Mutating an antibody Fv against a GIY-YIG nuclease family protein

A lysine in a loop near the target's N-terminus stood out at this site, its positive charge met by two antibody glutamates. The target was a GIY-YIG nuclease family protein from unclassified Nitrospirota, possibly just one domain of it. Structures and outcomes alike were computed, so every effect on binding should be read as a prediction.

Target sequence: MSGPYNLKYIHLFVTEVSPGGYILSRNGRMADRVGRADHNLADDLHREAAQGKYRYFWFEYTPSAAAAYGLECAWYHRYHPTDNPEHPSGPLGTESACPVKGCQVVTVLQPRG

Starting antibody: VH: EVQLEQSGAELMKPGASVKISCKATGYTFKDYFIEWIKQRPGHSLEWIGEIIPGSGTAYYNEKVKGKVTFTADASSNTAYMQLSSLTSEDSAVYYCAREGPKGTYWGQGTTLTVSS VL: DIELTQSPATLSVTPGDSVSLSCRASQSIGKMLHWYQQKSHESPRLLIKYATTLVSGIPSRFSGSGSGTDFTLSINSVETEDFGVYFCQQISSDEPTFGGGTKLDIK

Numbering runs sequentially along each chain, without an antibody numbering scheme. In the starting model, that lysine, target Lys8, formed salt bridges with heavy-chain Glu35 and Glu50. Around it lay target loop residues Asn6 to Tyr9, helical residues His11 to Phe13, a second helix carrying His46 and Ala50, a loop through Gly52, and strand residues Arg55 and Tyr56. Each design was made from the best one so far, the incumbent, and compared with it.

1. Heavy-chain p.Gly100Phe + light-chain p.Tyr50Trp decreased predicted affinity. Heavy-chain Gly100 had grazed target His11 and Leu12, while light-chain Tyr50 had rested against Leu12. The variant could not be placed with confidence. Enlarging two residues beside the same helix may have crowded it, but neither mutation could be blamed individually.

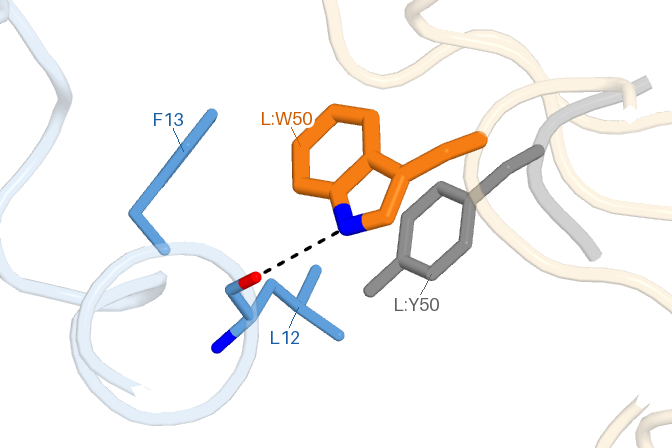
Light-chain p.Tyr50Trp beside target Leu12 and Phe13, with the old side chain gray, the new one orange and target residues blue. Each close-up shows one of several predicted models, with close polar atoms joined by dashes; the description keeps to bonds found in a majority of the models.

2. With heavy-chain p.Asp31Tyr + p.Ile52Val, predicted affinity increased, and this design became the incumbent. Asp31 had only brushed target His46 and Ala50, whereas the tyrosine lay against both and reached Arg47. Val52 kept isoleucine's contact with target Ala50 but gave up Gly52. Better coverage of the helix was a plausible reason, though the smaller residue at 52 could also have contributed.

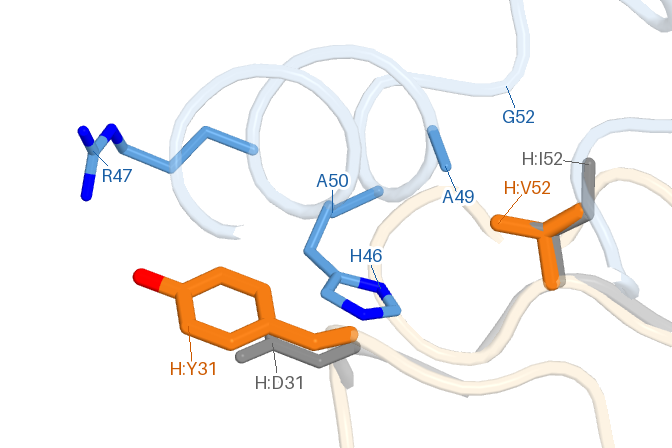
Heavy-chain p.Asp31Tyr + p.Ile52Val near target His46, Arg47, Ala50 and Gly52.

3. Heavy-chain p.Phe33Gly + p.Glu35Pro was predicted to weaken binding greatly. Phe33 had covered target Leu7 and Lys8, and Glu35 had paired with the lysine's charge. No reliable binding pose emerged. The pair removed both a nonpolar wall and a countercharge from the lysine, and proline may also have disturbed the antibody's local fold.

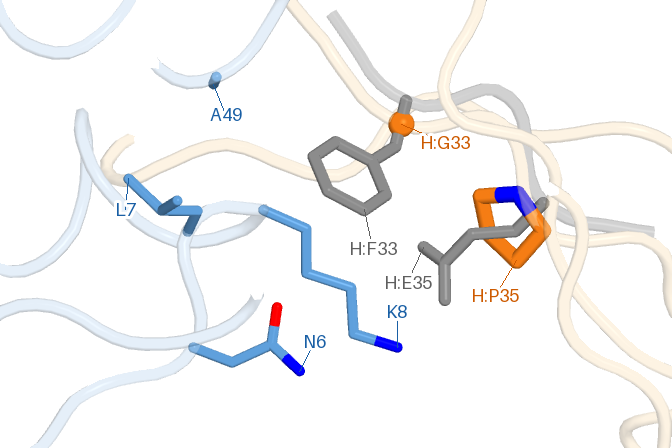
Heavy-chain p.Phe33Gly + p.Glu35Pro, laid onto the earlier design's pose, near target Leu7 and Lys8.

4. Light-chain p.Met32Phe left predicted affinity about the same and was not kept. Methionine and phenylalanine both leaned on target Phe13. This patch seemed to accept either hydrophobic side chain, with no evident reward for pairing two aromatic rings.

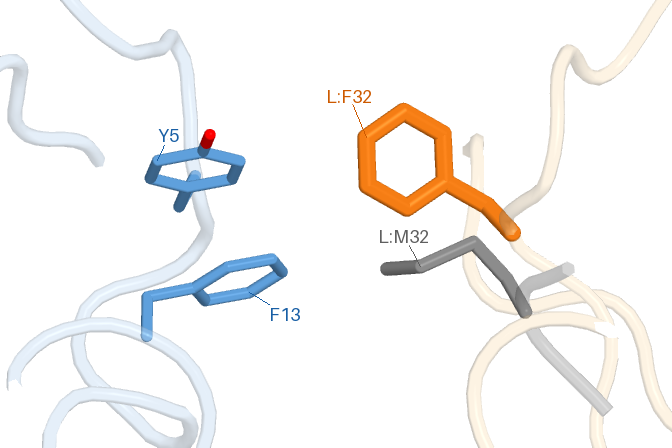
Light-chain p.Met32Phe with target Tyr5 and Phe13.

5. Heavy-chain p.Val52Phe + p.Tyr59His made the antibody far less likely to bind, by the model. Val52 had sat against target Ala50 and Tyr59 against Arg55, and the variant's placement was too uncertain to assign new contacts. A phenyl ring may have been too large for a space that took valine or isoleucine, although the histidine's share was unknown.

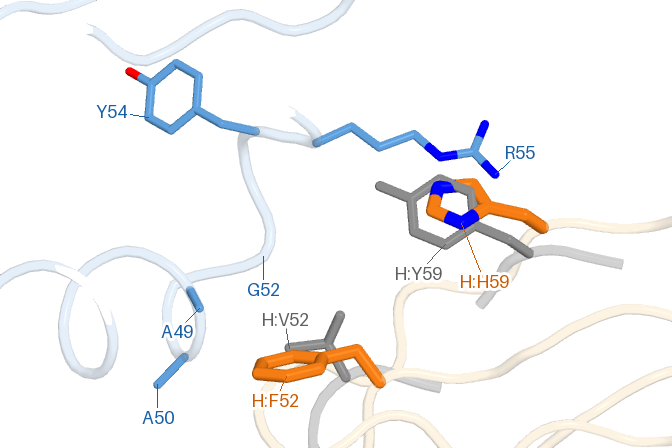
Heavy-chain p.Val52Phe + p.Tyr59His near target Ala50, Gly52 and Arg55.

6. For heavy-chain p.Phe33Tyr + p.Pro53Thr, predicted affinity was higher, and both mutations were carried forward. Tyr33 stayed against target Lys8 but lost phenylalanine's contact with Leu7. Neither proline nor threonine at 53 touched the target consistently. The contacts did not explain the gain, which might have come from a more polar ring beside the lysine or a more relaxed CDR-H2 loop.

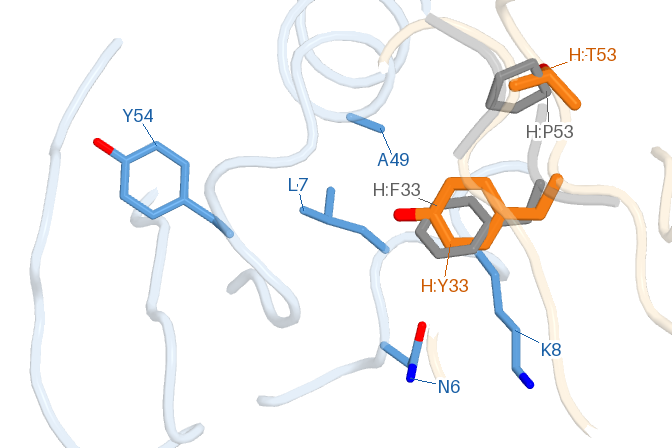
Heavy-chain p.Phe33Tyr + p.Pro53Thr near target Leu7, Lys8 and Tyr54.

7. Heavy-chain p.Val52Ser + p.Ser55Asn was expected to hurt binding. Ser52 traded valine's packing on target Ala50 for a hydrogen bond to the Ala49 backbone. Ser55 had made a backbone-to-backbone hydrogen bond with Ala50; Asn55 instead bonded to the target's Gln51 backbone and touched Gln51 and Gly52. Elsewhere, heavy-chain Tyr33 and Glu50 gained hydrogen bonds to the target's Tyr54 backbone and Asn6, respectively. Such bonds must compete with water, and apparently did not repay the lost hold on Ala50.

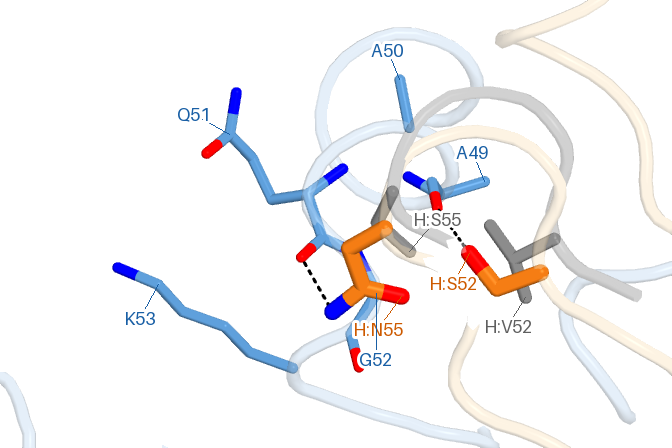
Heavy-chain p.Val52Ser + p.Ser55Asn with target Ala49, Ala50, Gln51 and Gly52.

8. After heavy-chain p.Tyr59Gly + light-chain p.His34Gln, predicted affinity was essentially unchanged, so the incumbent stayed. Glycine gave up the tyrosine's contact with target Arg55, while glutamine, like histidine, merely skimmed Leu12. Heavy-chain Glu99 left target Tyr9 and gained hydrogen bonds to His46 and the His11 backbone, while heavy-chain Tyr31 and Thr57 lost theirs to His46 and Gly52. The ring at 59 looked dispensable, unless these shifts masked its loss.

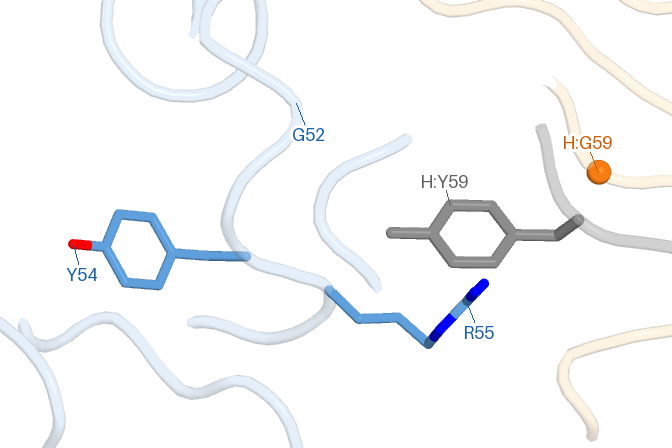
Heavy-chain p.Tyr59Gly near target Gly52, Tyr54 and Arg55.

9. Heavy-chain p.Tyr31Asp + p.Ser55Lys sharply decreased predicted affinity. Tyr31 had engaged target His46 and Arg47, and Ser55 had held Ala50 and Gln51. The model found no convincing arrangement for the variant. Both mutations put charges against the same helix, and since the starting antibody had bound in the model with Asp31, suspicion leaned toward the lysine, without proof.

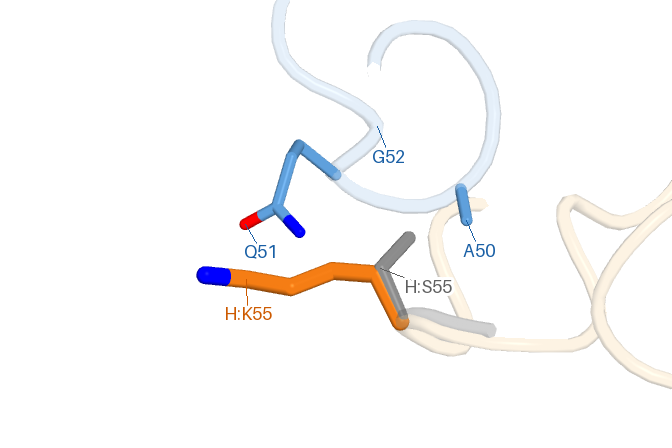
Heavy-chain p.Ser55Lys near target Ala50, Gln51 and Gly52.

10. Heavy-chain p.Thr57Ser was predicted to weaken binding. Both residues hydrogen-bonded to the backbone of target Gly52, so the contacts offered no clear explanation. Threonine's extra methyl group may have steadied the hydroxyl or filled a little space beside the glycine.

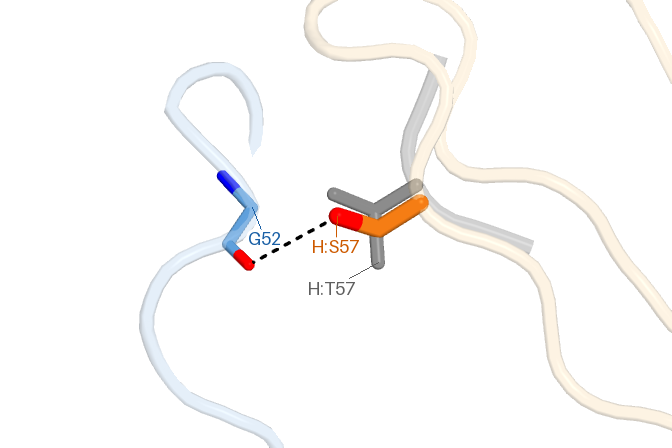
Heavy-chain p.Thr57Ser beside target Gly52.

11. With light-chain p.Asp94Tyr, predicted affinity was much lower. The aspartate had formed a salt bridge with target Arg55, hydrogen bonds to Asn6 and Tyr56, and a bond from its backbone to Lys8. Tyrosine lay against Asn6, Arg55 and Tyr56, but hydrogen-bonded only to Arg55. A compact carboxylate apparently suited this polar, positively charged corner far better than a neutral ring.

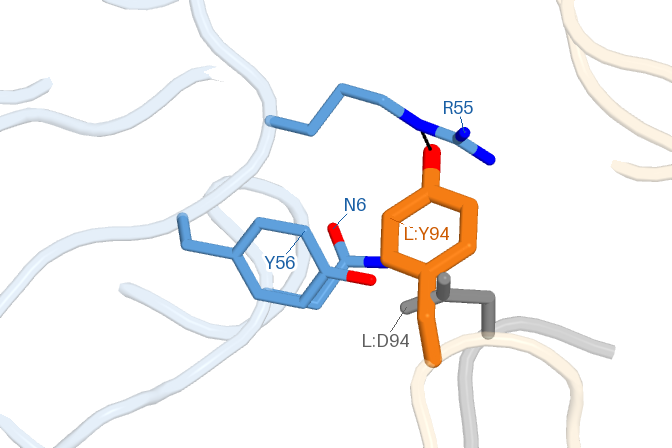
Light-chain p.Asp94Tyr among target Asn6, Arg55 and Tyr56.

12. Heavy-chain p.Tyr31Thr was predicted to strengthen binding and gave the new incumbent. Threonine kept the packing on target His46 but lost the Arg47 contact and the backbone hydrogen bond to His46. Meanwhile, heavy-chain Thr57 settled against target Gly52. A smaller residue may have let the neighboring loop seat better, which suggested that tyrosine's broad coverage had not been essential.

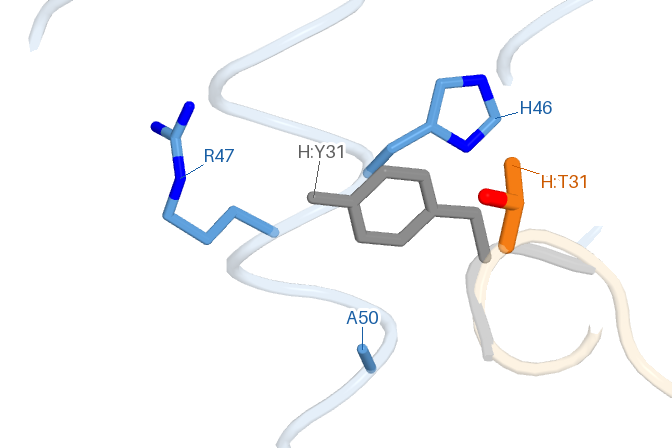
Heavy-chain p.Tyr31Thr near target His46, Arg47 and Ala50.

13. Light-chain p.Pro96Glu made the antibody less likely to bind, by the model. Proline had scarcely reached target Lys8 and Tyr9, whereas glutamate formed a salt bridge with the first and a hydrogen bond with the second. Those contacts did not account for the decline. The lysine already had acidic partners, so another may have added repulsion and a desolvation cost, and proline's rigidity was lost too.

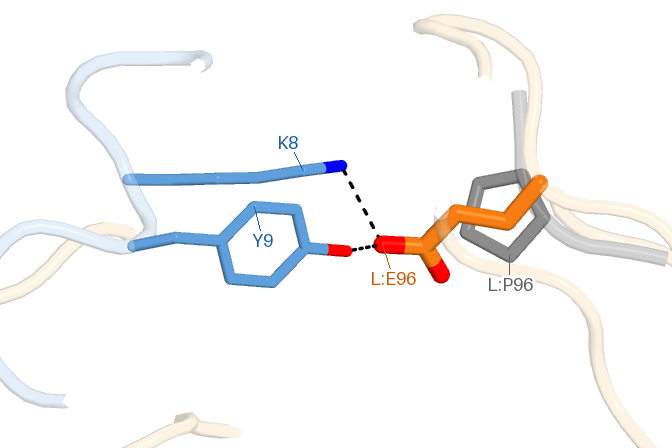
Light-chain p.Pro96Glu with target Lys8 and Tyr9.

14. Predicted affinity decreased with heavy-chain p.Thr31Tyr + p.Glu99Gln. Tyr31 regained its backbone bond to target His46 and spread over Arg47 and Ala50. Gln99 still touched target Tyr9 but lost glutamate's packing and hydrogen bond with His11. Because restoring Tyr31 undid an earlier gain, the cost of removing the charge at 99 remained uncertain.

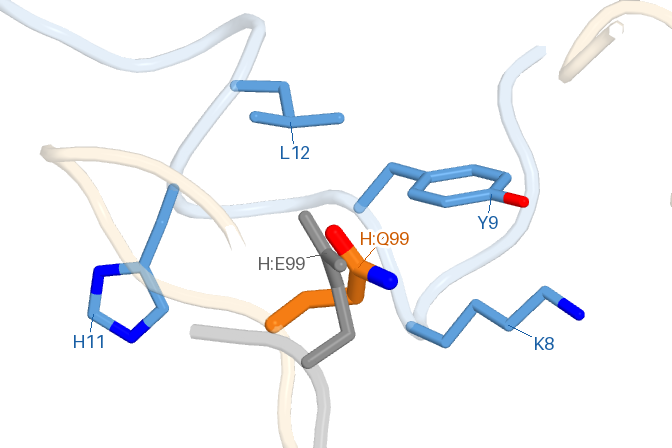
Heavy-chain p.Glu99Gln near target Lys8, Tyr9, His11 and Leu12.

15. Heavy-chain p.Thr31Tyr + p.Gly54Lys was expected to hurt binding severely. Tyr31 bonded through its backbone to target His46 without threonine's packing there. Lys54 pressed on target Ala50, which glycine had hardly touched, while heavy-chain Ser55 lost its backbone bond to Ala50 and Thr57 its packing on Gly52. The lysine may have displaced CDR-H2, adding to the cost of the tyrosine.

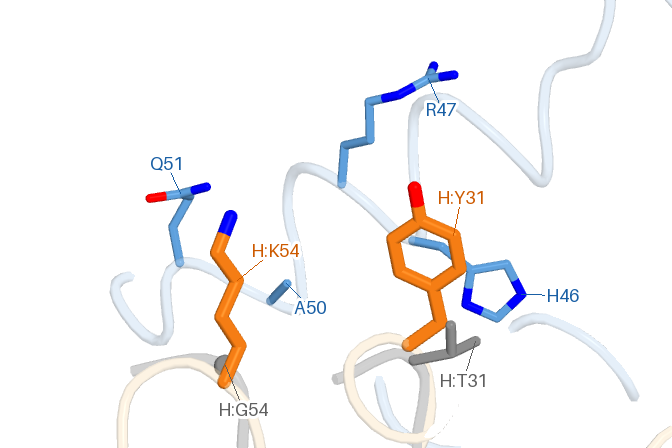
Heavy-chain p.Thr31Tyr + p.Gly54Lys near target His46, Arg47, Ala50 and Gln51.

16. For heavy-chain p.Thr31Tyr + p.Ser55Ala, predicted affinity was lower. Tyr31 again added a backbone bond to target His46 and contact with Arg47, and heavy-chain Thr57 no longer nestled against target Gly52. Ala55 kept serine's contact with target Gln51 but not the backbone bond to Ala50. Serine's hydroxyl may have helped shape the turn, though the tyrosine alone could have explained the decline.

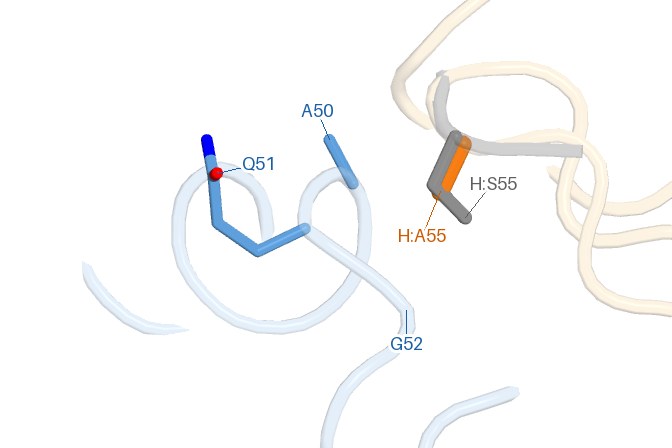
Heavy-chain p.Ser55Ala beside target Ala50, Gln51 and Gly52.

17. Light-chain p.Met32Phe + p.Pro96Glu had no appreciable effect on predicted affinity and was set aside. Phe32 took over methionine's contact with target Phe13, and Glu96 again bonded to Lys8 and Tyr9, which proline had only grazed. Heavy-chain Thr31 gained a backbone bond to target His46, while Thr57 lost its packing on Gly52. Why the glutamate's earlier penalty disappeared was unclear from these contacts.

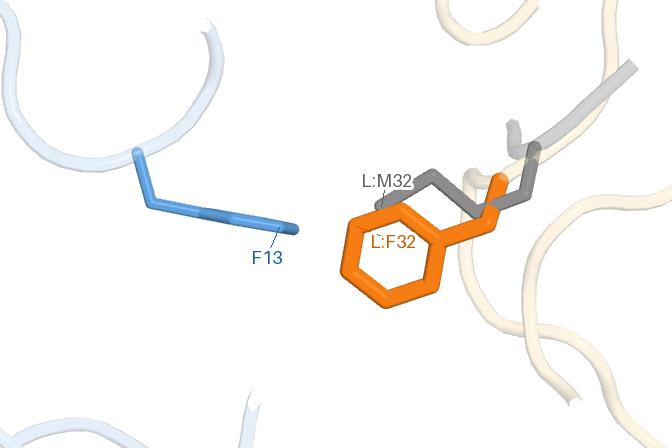
Light-chain p.Met32Phe beside target Phe13.

18. Heavy-chain p.Ser55Asn was predicted to weaken binding substantially. Asparagine replaced serine's backbone bond to target Ala50 and packing on Gln51 with a bond to the Gln51 backbone. Heavy-chain Thr57 lost its hold on target Gly52, and light-chain Asp94 its bond to Asn6. New contacts from heavy-chain Thr31, Tyr32 and Glu35 evidently did not compensate. The larger side chain seemed to shift CDR-H2, with effects reaching across the interface.

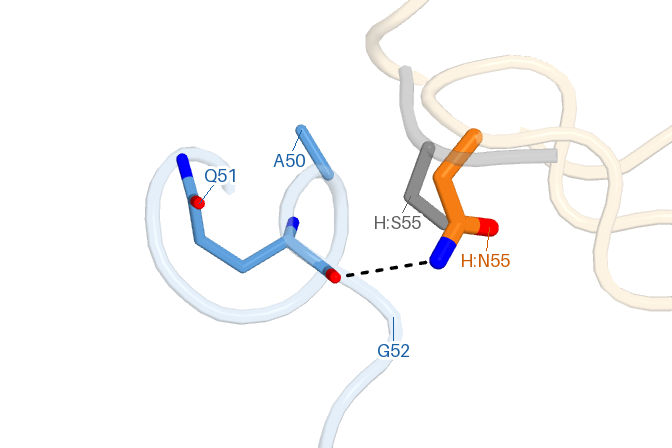
Heavy-chain p.Ser55Asn beside target Ala50, Gln51 and Gly52.

Design 12 was the best overall, with a confidently modeled interface and far higher predicted affinity than the start. It carried heavy-chain p.Asp31Thr + p.Phe33Tyr + p.Ile52Val + p.Pro53Thr, with the light chain unchanged.

Final antibody: VH: EVQLEQSGAELMKPGASVKISCKATGYTFKTYYIEWIKQRPGHSLEWIGEIVTGSGTAYYNEKVKGKVTFTADASSNTAYMQLSSLTSEDSAVYYCAREGPKGTYWGQGTTLTVSS VL: DIELTQSPATLSVTPGDSVSLSCRASQSIGKMLHWYQQKSHESPRLLIKYATTLVSGIPSRFSGSGSGTDFTLSINSVETEDFGVYFCQQISSDEPTFGGGTKLDIK

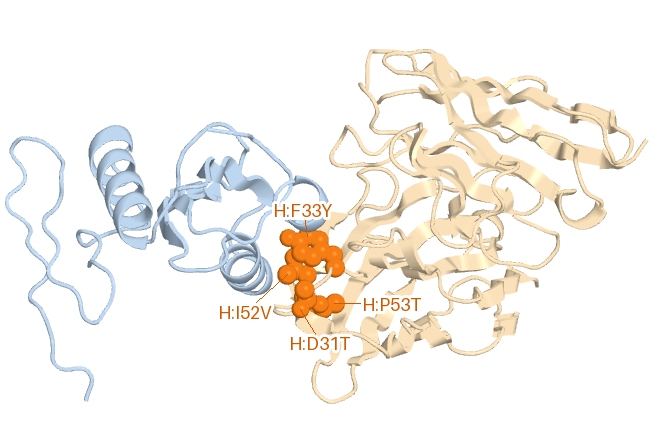
The whole final complex, with the target pale blue, the antibody pale orange and side chains that differ from the start as orange spheres.

For this target, the predictions favored acidic partners for its basic residues: heavy-chain Glu35 and Glu50 at Lys8, beside an aromatic residue at heavy-chain 33, and light-chain Asp94 at Arg55. Along the target's Tyr9 to Phe13 stretch, the best design kept heavy-chain Glu99, Gly100 and Pro101 at His11, with light-chain Ile91, Tyr50 and Met32 covering Tyr9, Leu12 and Phe13. Phenylalanine served about as well at light-chain 32.

From target His46 to Gly52, the predictions favored compact heavy-chain residues: threonine at 31, valine at 52, glycine at 54, serine at 55 and threonine at 57. They argued against asparagine at heavy-chain 55, serine at 57 and tyrosine at light-chain 94, and showed no benefit from another acid at light-chain 96. Less certainly, because the mutations came in pairs, they discouraged bulk at heavy-chain 52, 54, 55 and 100, and stripping away the residues around target Lys8.